A methionine at the very start of the chain lies in a loop beside a largely helical site, where acidic side chains mix with tyrosines and more methionines. The site belongs to the target, the sulfate transporter/antisigma-factor antagonist STAS protein from Bacillota.

Target sequence: MVNRVVPTIKLYDYLIVPIQIELDDTTVEAMQEQILNEIDEKRIKGLIIDVSMVEIIDSYISYTLTETAAMAKMMGCNTVICGIQPTVALTLAQNGG

The binder is an antibody Fv, with its heavy and light chains each numbered sequentially.

Starting design: VH: QVQLVQSGAELKKPGSSVKVSCKASGYNFLIHSMNWVKQAPGQGLEWIGRIIAFYDRIHYNQDFKDKATLTVDKSTNTAYMELSSLRSEDTAVYYCARLEEGVIADWGQGTLVTVSS VL: DIQMTQSPSTLSASVGDRVTITCKASENVKSHVSWYQQKPGKAPKLLIYGASNLLTGVPSRFSGSGSGTDFTLTISSLQPDDFATYYCGQNFNRVTTFGQGTKVEVK

Backbone model:
């Protein structure tokens, strides 16, 4: 079954994930699964999540992104979240991100 | 090939408890949530809850939060559901099912739990 | 909780008939709706996900449509293998709920 939530770009050992949609609780969980399966399957060593198009996130979405980074780390994959807007940065800082 | 193999049927007395197992294979157990679904005889499907093995993160149907306890054993890729204080209305087939990308997709064969005096 | 109201509860049909089953959500669930087929003594089987995406291996006579609150499952030409009970399910906001089911039986 293919329920792709976000585009992904493999560049060498990196996976680049531009967030181009508004996330909800269901889509962020589906995105987590998609990303982690790609890391596992394709031996990805670096994950780049680009949130430059994201203006607002809530605490559940923030928690799920943080959890994704922690799970990726267990799989030998370091995560960078880039393009963080000020409102998003505040929410991530409040939730330990 | 995803497989979910559940433990066998159980006959229980009222007031006791039961623990149903669901052994998973064919996918990364840590990534996908495991769901539990009740189907009483002649009735529809009722979602009990889901657990994500990585953090033991659990979402319960409010109606089951005092009835069901969801756990996992990461070393054996096995999910468990324990039902407490059994009553006759707990008689049902219980399914485990894997969530895949926002959809409950793969189902175990079901475990019949019968509660009789 | 989001309630899923399915209709009809029972549907009598003949081989070759066009069958339509509807499911109404009590609030907007976007396209986070799935359809399942269940035969007696068997686990449910996923047919359609994301309201309209046919799972690989499911016959093309099955289709789904809708978004928001109103969803339909259609069987364009009913076959003998299609007599079963059908459920819609939603997975919006971390909680899953199912419709009460539609039994499709021989006329």
């Amino acid at each position: 079954m293919v329920n792709r939530v976000v585009p992904t770009i493999k560049l060498y050992d990196y996976l680049i994930v531009p967030i181009q949609i508004e996330l909800d609780d269901t889509t962020v969980e589906a995105m987590q699964e998609q990303i982690l399966n790609e890391i596992d399957e394709k031996r990805i060593k670096g994950l780049i999540i680009d949130v430059s198009m994201v203006e607002i996130i809530d605490s559940y979405i923030s928690y799920t992104l943080t959890e994704t980074a922690a799970m990726a780390k267990m799989m030998g994959c370091n995560t960078v979240i880039c393009g963080i807007q000020p409102t998003v940065a505040l929410t991530l800082a409040q939730n330990g991100g | 090939q995803v497989q979910l193999v559940q433990s066998g049927a159980e006959l229980k007395k009222p007031g006791s408890s039961v623990k149903v197992s669901c052994k998973a294979s064919g996918y990364n157990f840590l990534i996908h949530s495991m769901n539990w679904v009740k189907q009483a005889p002649g009735q529809g499907l009722e979602w009990i809850g889901r657990i994500i093995a990585f953090y033991d993160r659990i979402h319960y149907n409010q109606d089951f939060k005092d009835k069901a306890t969801l756990t996992v054993d990461k070393s054996t890729n096995t999910a468990y559901m324990e039902l407490s204080s059994l009553r006759s209305e707990d008689t049902a087939v219980y399914y485990c099912a894997r969530l895949e990308e926002g959809v409950i997709a793969d189902w175990g064969q079901g475990t019949l739990v019968t509660v009789s005096s | 909780d989001i309630q899923m109201t399915q209709s009809p509860s029972t549907l009598s049909a003949s081989v070759g008939d066009r069958v339509t089953i509807t499911c109404k959500a009590s609030e907007n669930v976007k396209s986070h709706v799935s359809w399942y087929q269940q035969k007696p003594g068997k686990a449910p089987k996923l047919l359609i996900y994301g309201a309209s995406n046919l799972l690989t291996g499911v016959p093309s006579r099955f289709s789904g449509s809708g978004s928001g609150t109103d969803f339909t499952l259609t069987i364009s030409s009913l076959q003998p293998d299609d007599f079963a009970t059908y459920y819609c399910g939603q997975n919006f906001n971390r909680v899953t709920t199912f419709g009460q089911g539609t039994k499709v039986e021989v006329k």

All structures and effects here come from computational prediction, and none has been confirmed by experiment. Each design mutates the parent, meaning the best design so far.

## Design 1

Problem: What does heavy I31S in CDR-H1 do?

Solution: It is expected to reduce affinity sharply, and the parent stays. Heavy I31 rests against target E33, L36 and N37, whereas the serine design has no reliable modelled placement. A small polar side chain probably cannot replace that hydrophobic packing.

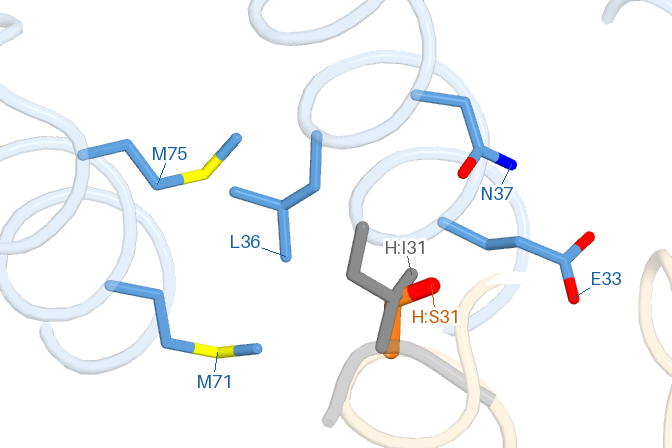
Heavy I31S near target E33, L36 and N37, with the old side chain gray, the new one orange and target residues blue. Dashes in these pictures mark polar contacts in a single prediction; the text counts only contacts that most of the models share.

## Design 2

Problem: How do light L55H in CDR-L2 and light R94K in CDR-L3 fare together?

Solution: The design is expected to be a much weaker binder and is dropped. In the parent, light L55 touches target M1, while light R94 lies against target Y60 and forms a salt bridge with target D25. The mutant's position on the target is uncertain. Lysine keeps the charge but lacks arginine's flat, branched tip, which may matter, though either mutation could be responsible.

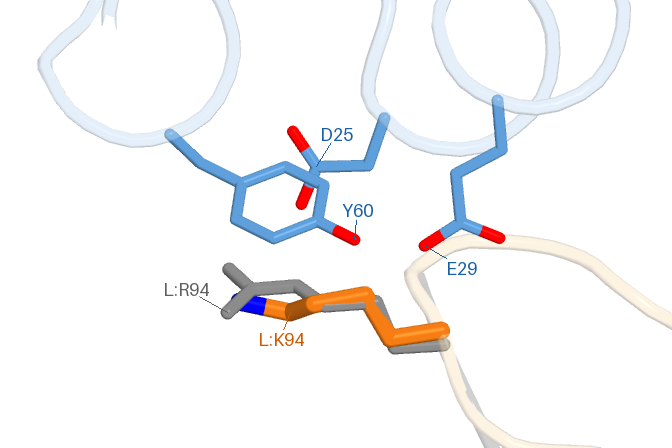
Light R94K near target D25, E29 and Y60.

## Design 3

Problem: What follows from heavy H59F in CDR-H2 with heavy G102N in CDR-H3?

Solution: A large loss of affinity is expected, so neither is kept. Heavy H59 only grazes target E29 and Y60, and heavy G102 skims target T26, A30 and E33. No convincing complex emerges for the mutant. Space around the glycine may be tight, but this pair cannot isolate that effect.

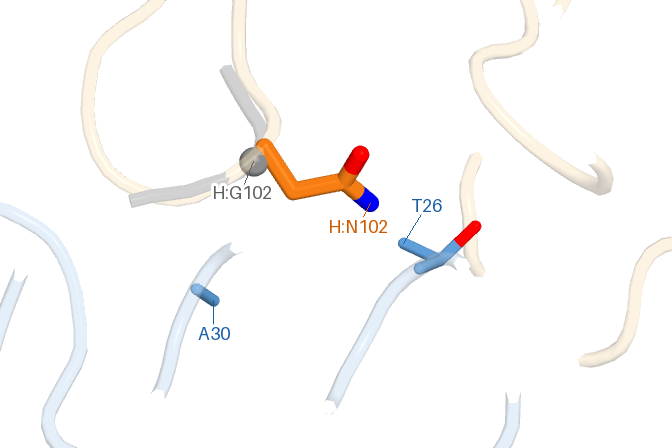
Heavy G102N near target T26 and A30.

## Design 4

Problem: What does heavy G102P do alone?

Solution: Proline is expected to reduce affinity greatly and is discarded. Glycine sits at the edge of contact with a target helix, and with proline the antibody cannot be placed reliably. The loop plausibly needs glycine's small size or backbone freedom, both of which proline removes.

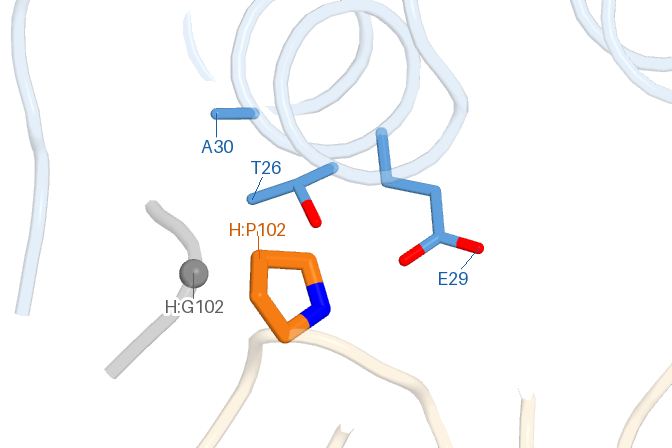
Heavy G102P near target T26, E29 and A30.

## Design 5

Problem: How does light L55T compare with the parent?

Solution: Predicted affinity is about the same, and leucine stays. Threonine gives up the packing against target M1 and finds no lasting replacement, suggesting that this contact is dispensable.

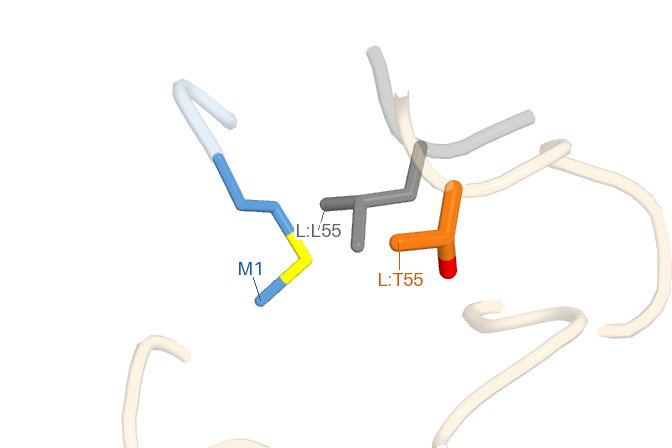
Light L55T near target M1.

## Design 6

Problem: What happens when heavy I31V joins heavy E100Y in CDR-H3?

Solution: The pair is expected to leave affinity essentially unchanged, so the parent stands. Valine still meets target L36 but no longer reaches target E33 or N37. Tyrosine touches target M1, as glutamate does. A smaller hydrophobic residue seems tolerable at heavy 31, unless the two mutations offset each other.

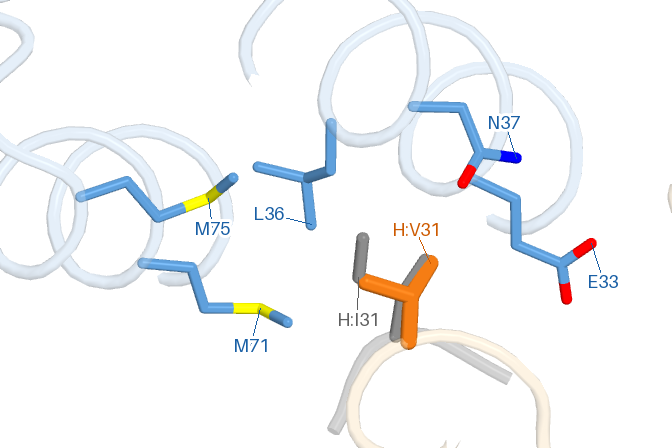
Heavy I31V near target E33, L36 and N37.

## Design 7

Problem: What is the effect of light S31K in CDR-L1?

Solution: It is expected to enhance affinity, and this design becomes the parent. Neither serine nor lysine touches the target consistently, so contacts do not explain the gain. General attraction between the added positive charge and the acidic site is one possibility.

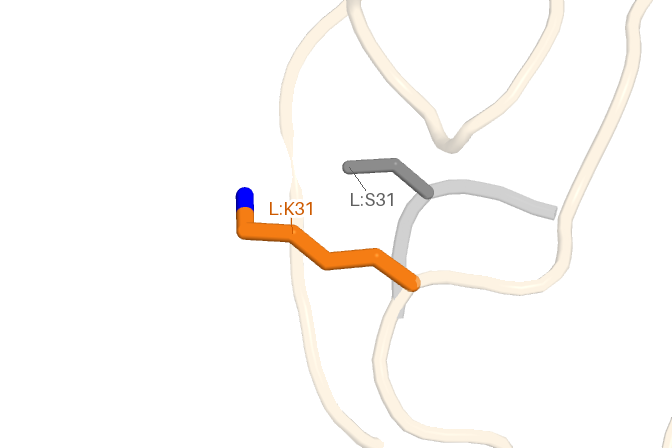
Light S31K, with no target residue close enough to be drawn.

## Design 8

Problem: How do heavy I52K in CDR-H2 and heavy E101S in CDR-H3 fare?

Solution: This design is expected to be a much stronger binder, and both mutations carry forward. Where heavy I52 has no stable contact, lysine makes a hydrogen bond to target Q32 and a salt bridge to target E67. At heavy 101, serine loses glutamate's packing with target M1 and its hydrogen bond to the target N3 backbone. It still touches N3 and bonds through its own backbone to target E33. Both mutations make the binder more positive, which plausibly suits this acidic surface, but their shares cannot be separated.

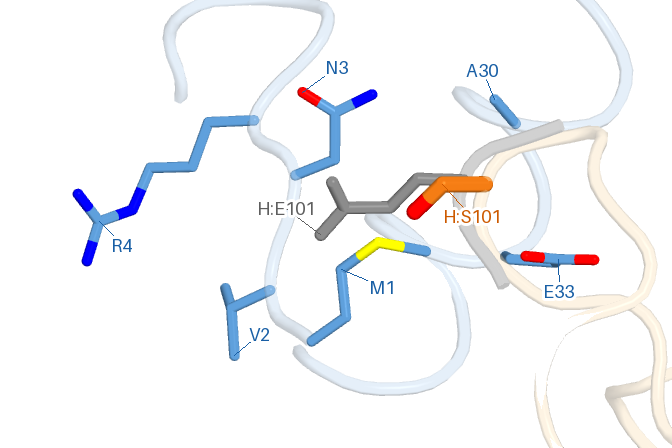
Heavy E101S near target M1, N3 and E33.

## Design 9

Problem: What comes of heavy E100Y with light H32Y in CDR-L1?

Solution: Little change in affinity is expected, and neither is adopted. Heavy Y100 keeps target M1 and adds target N3, to which heavy S101 gains a hydrogen bond. Light Y32 reproduces histidine's hydrogen bond to target D24 and its packing with target D24 and T26, so either polar ring apparently serves.

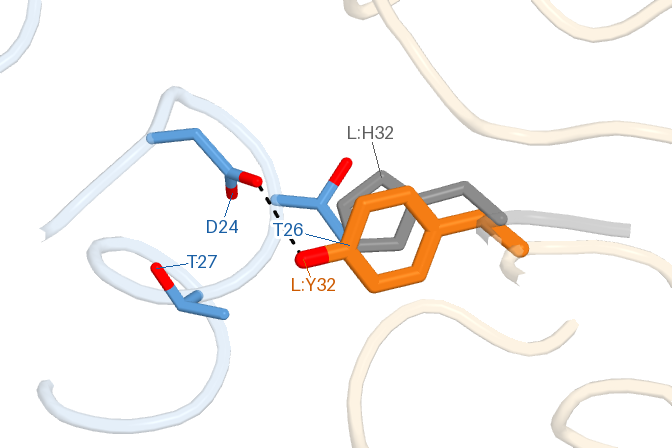
Light H32Y near target D24, T26 and T27.

## Design 10

Problem: What do heavy Y55S in CDR-H2 and heavy E100D do together?

Solution: They are expected to enhance affinity and give the new parent. Serine replaces tyrosine's packing against target E67 with a hydrogen bond. Aspartate retains target M1, adds packing with target V2 and bonds to its backbone, while heavy S101 gains a bond to the target N3 backbone. Together these bonds may outweigh the repulsion between heavy D100 and nearby target E33.

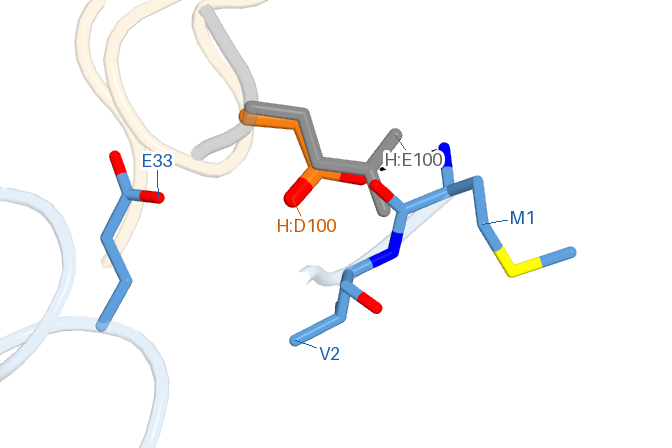
Heavy E100D near target M1, V2 and E33.

## Design 11

Problem: How does heavy H32Q in CDR-H1 fare alongside heavy K52T?

Solution: A weaker binder is expected, so the parent remains. Glutamine trades histidine's hydrogen bond to target N37 for one to target E33, and threonine loses lysine's links to target Q32 and E67. Heavy I31 also parts from target M75, and heavy F54 from target A70. A new salt bridge from heavy R57 to target E29 apparently fails to compensate.

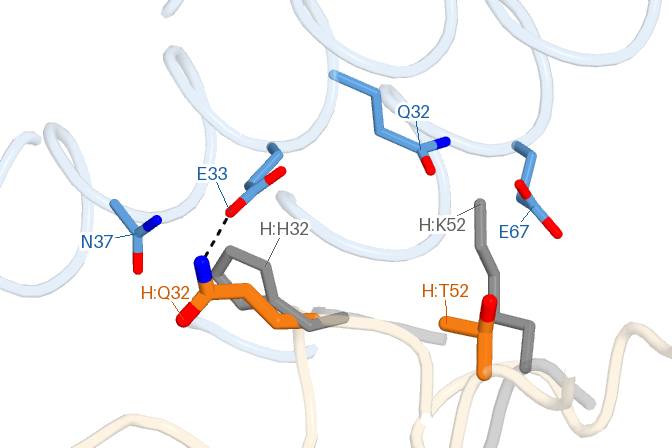
Heavy H32Q and heavy K52T near target Q32, E33, N37 and E67.

## Design 12

Problem: What follows from heavy K52Y with heavy D100Y?

Solution: Expected affinity holds about level, and the parent is retained. Heavy Y52 exchanges target Q32 and E67 for packing and a hydrogen bond with target E29, which loses its salt bridge to heavy R50. Heavy Y100 keeps target M1, swaps target V2 for N3 and removes the like charge beside target E33, which gains a bond from heavy H32. Gains and losses probably balance, so lysine is not the only workable choice at heavy 52.

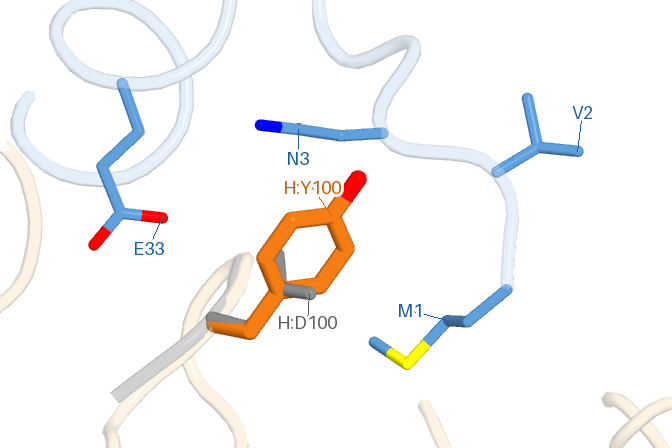
Heavy D100Y near target M1, V2, N3 and E33.

## Design 13

Problem: What is the effect of heavy L99R in CDR-H3 with the framework mutation light Y49W?

Solution: The design is expected to bind about as well as the parent, which stays. Arginine turns leucine's marginal contact with target E29 into a salt bridge, and tryptophan touches target M1 as well as N3. Possibly offsetting this, heavy D100 stops packing against target V2, and heavy S101 loses its bond to the target N3 backbone.

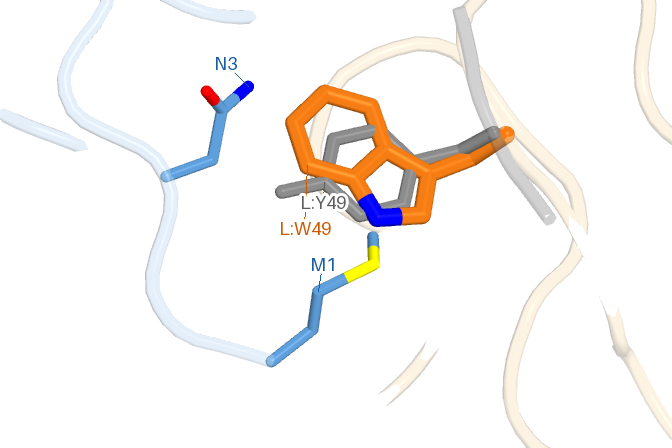
Light Y49W near target M1 and N3.

## Design 14

Problem: What happens when heavy I31Q joins light F92N in CDR-L3?

Solution: The pair is expected to reduce affinity and is set aside. Glutamine keeps target L36 and reaches M71, but loses target E33, N37 and M75. Hydrogen bonds also vanish from heavy N28 to target D40, from heavy H32 to target N37, and from the light 92 backbone to target T26. A polar residue may unsettle CDR-H1, though the light mutation could contribute too.

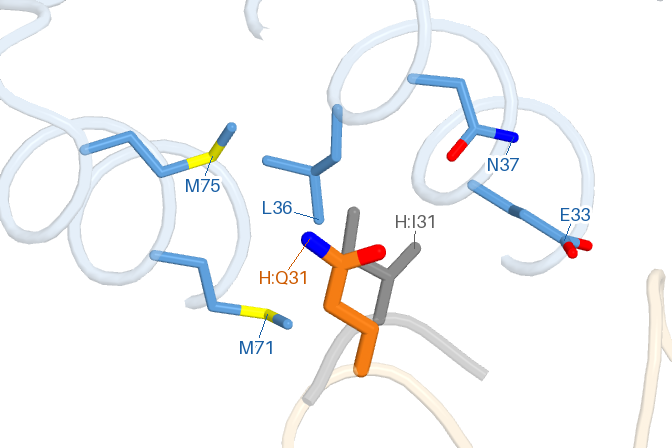
Heavy I31Q near target E33, L36, N37, M71 and M75.

## Design 15

Problem: How do heavy I31Y and light H32S fare?

Solution: A far weaker binder is expected, and neither mutation is kept. Tyrosine loses target E33 but spreads over target L36, N37, D40, M71 and M75. Serine gives up histidine's hydrogen bond to target D24 and its packing with target D24 and T26. That lost hold is a plausible cause, although tyrosine's bulk cannot be ruled out.

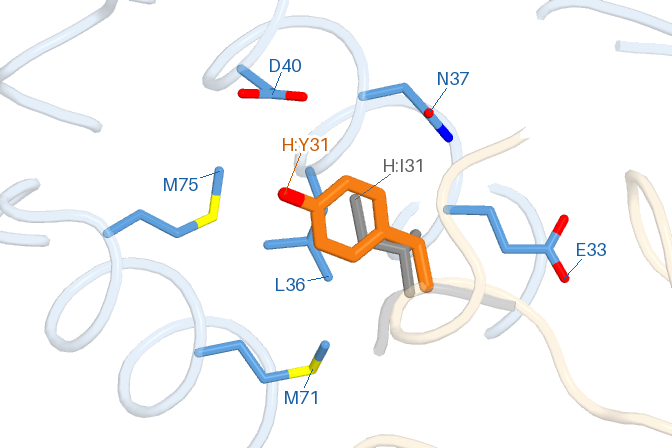
Heavy I31Y near target L36, N37, D40, M71 and M75.

## Design 16

Problem: What does light F92Y do alone?

Solution: No appreciable change in affinity is expected, so phenylalanine remains. The backbone hydrogen bond to target T26 gives way to glancing contact with target D24 and T26. That bond seems to matter little, making its loss an unlikely explanation for design 14.

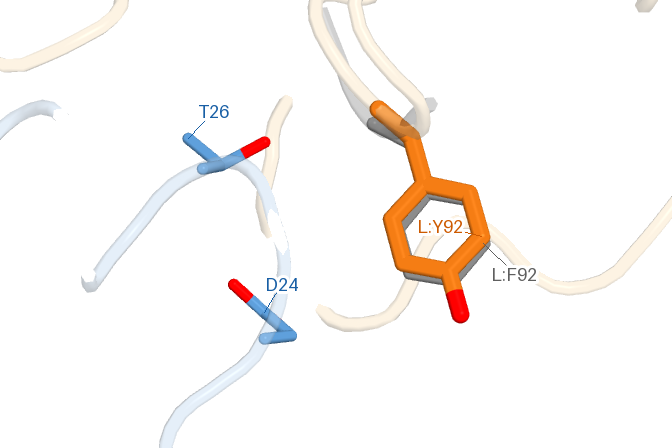
Light F92Y near target D24 and T26.

## Design 17

Problem: What comes of heavy R57K in CDR-H2 with heavy G102H?

Solution: These mutations are expected to reduce affinity, and the parent stands. Lysine still touches target Y63 but loses arginine's hydrogen bond to it and the packing against target Y60. Heavy H102 presses on target T26 and bonds to target E29, while light H32 loses target D24. The larger side chain at heavy 102 may disturb that neighbouring contact, but either mutation could carry the cost.

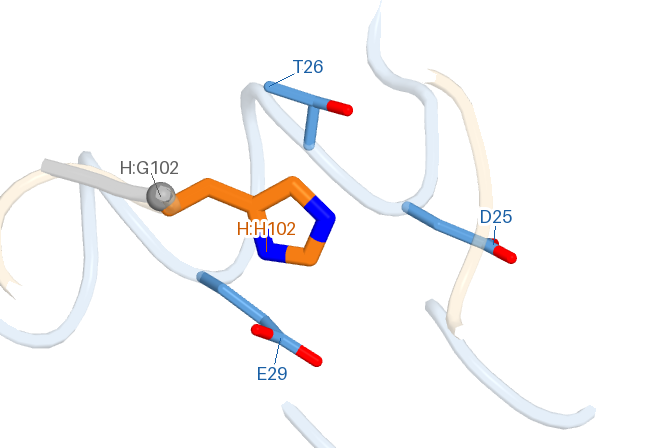
Heavy G102H near target D25, T26 and E29.

## Design 18

Problem: What do heavy H32D and heavy H59I do together?

Solution: The result is expected to be a weaker binder and is not retained. Aspartate preserves the hydrogen bond to target N37 but replaces histidine's packing against target E33 with a nearby negative charge. Isoleucine touches target Y60, as heavy H59 does. Repulsion is a reasonable but uncertain explanation, since heavy D100 no longer sits close to target E33 and heavy G102 gains a backbone bond to it.

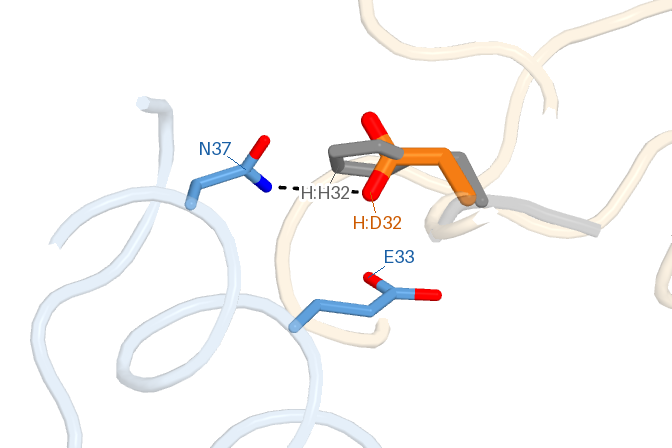
Heavy H32D near target E33 and N37.

## What the target wants

Design 10 is the best overall and is expected to be a much stronger binder than the start, with a confidently predicted interface. It carries light S31K and heavy I52K, Y55S, E100D and E101S.

Final design: VH: QVQLVQSGAELKKPGSSVKVSCKASGYNFLIHSMNWVKQAPGQGLEWIGRIKAFSDRIHYNQDFKDKATLTVDKSTNTAYMELSSLRSEDTAVYYCARLDSGVIADWGQGTLVTVSS VL: DIQMTQSPSTLSASVGDRVTITCKASENVKKHVSWYQQKPGKAPKLLIYGASNLLTGVPSRFSGSGSGTDFTLTISSLQPDDFATYYCGQNFNRVTTFGQGTKVEVK

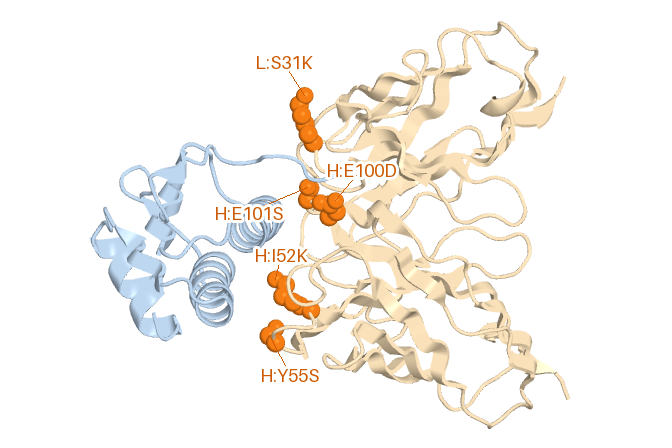
The final complex, with the target pale blue, the binder pale orange and side chains that differ from the start as orange spheres.

The predictions favor a branched hydrophobic residue at heavy 31 against target L36, histidine at heavy 32 beside target E33 and N37, and glycine at heavy 102. In CDR-H2, they favor a long hydrogen-bonding side chain at heavy 52, with heavy K52 and S55 both engaging target E67 in the final design. Heavy F54 covers target M71 and M74, and heavy R57 meets target Y60 and Y63. Short polar residues at heavy 100 and 101 bond to the target's N-terminal backbone, though tyrosine also appears tolerated at heavy 100.

On the light chain, the favored arrangement has a hydrogen-bonding ring at light 32, lysine at light 31, and light K30 and R94 paired with target D24 and D25.

The predictions argue most directly against serine at heavy 31 and proline at heavy 102. Paired mutations also caution against other replacements of that glycine, glutamine or tyrosine at heavy 31, an acid at heavy 32, short side chains at heavy 52 or light 32, and lysine in place of heavy R57 or light R94.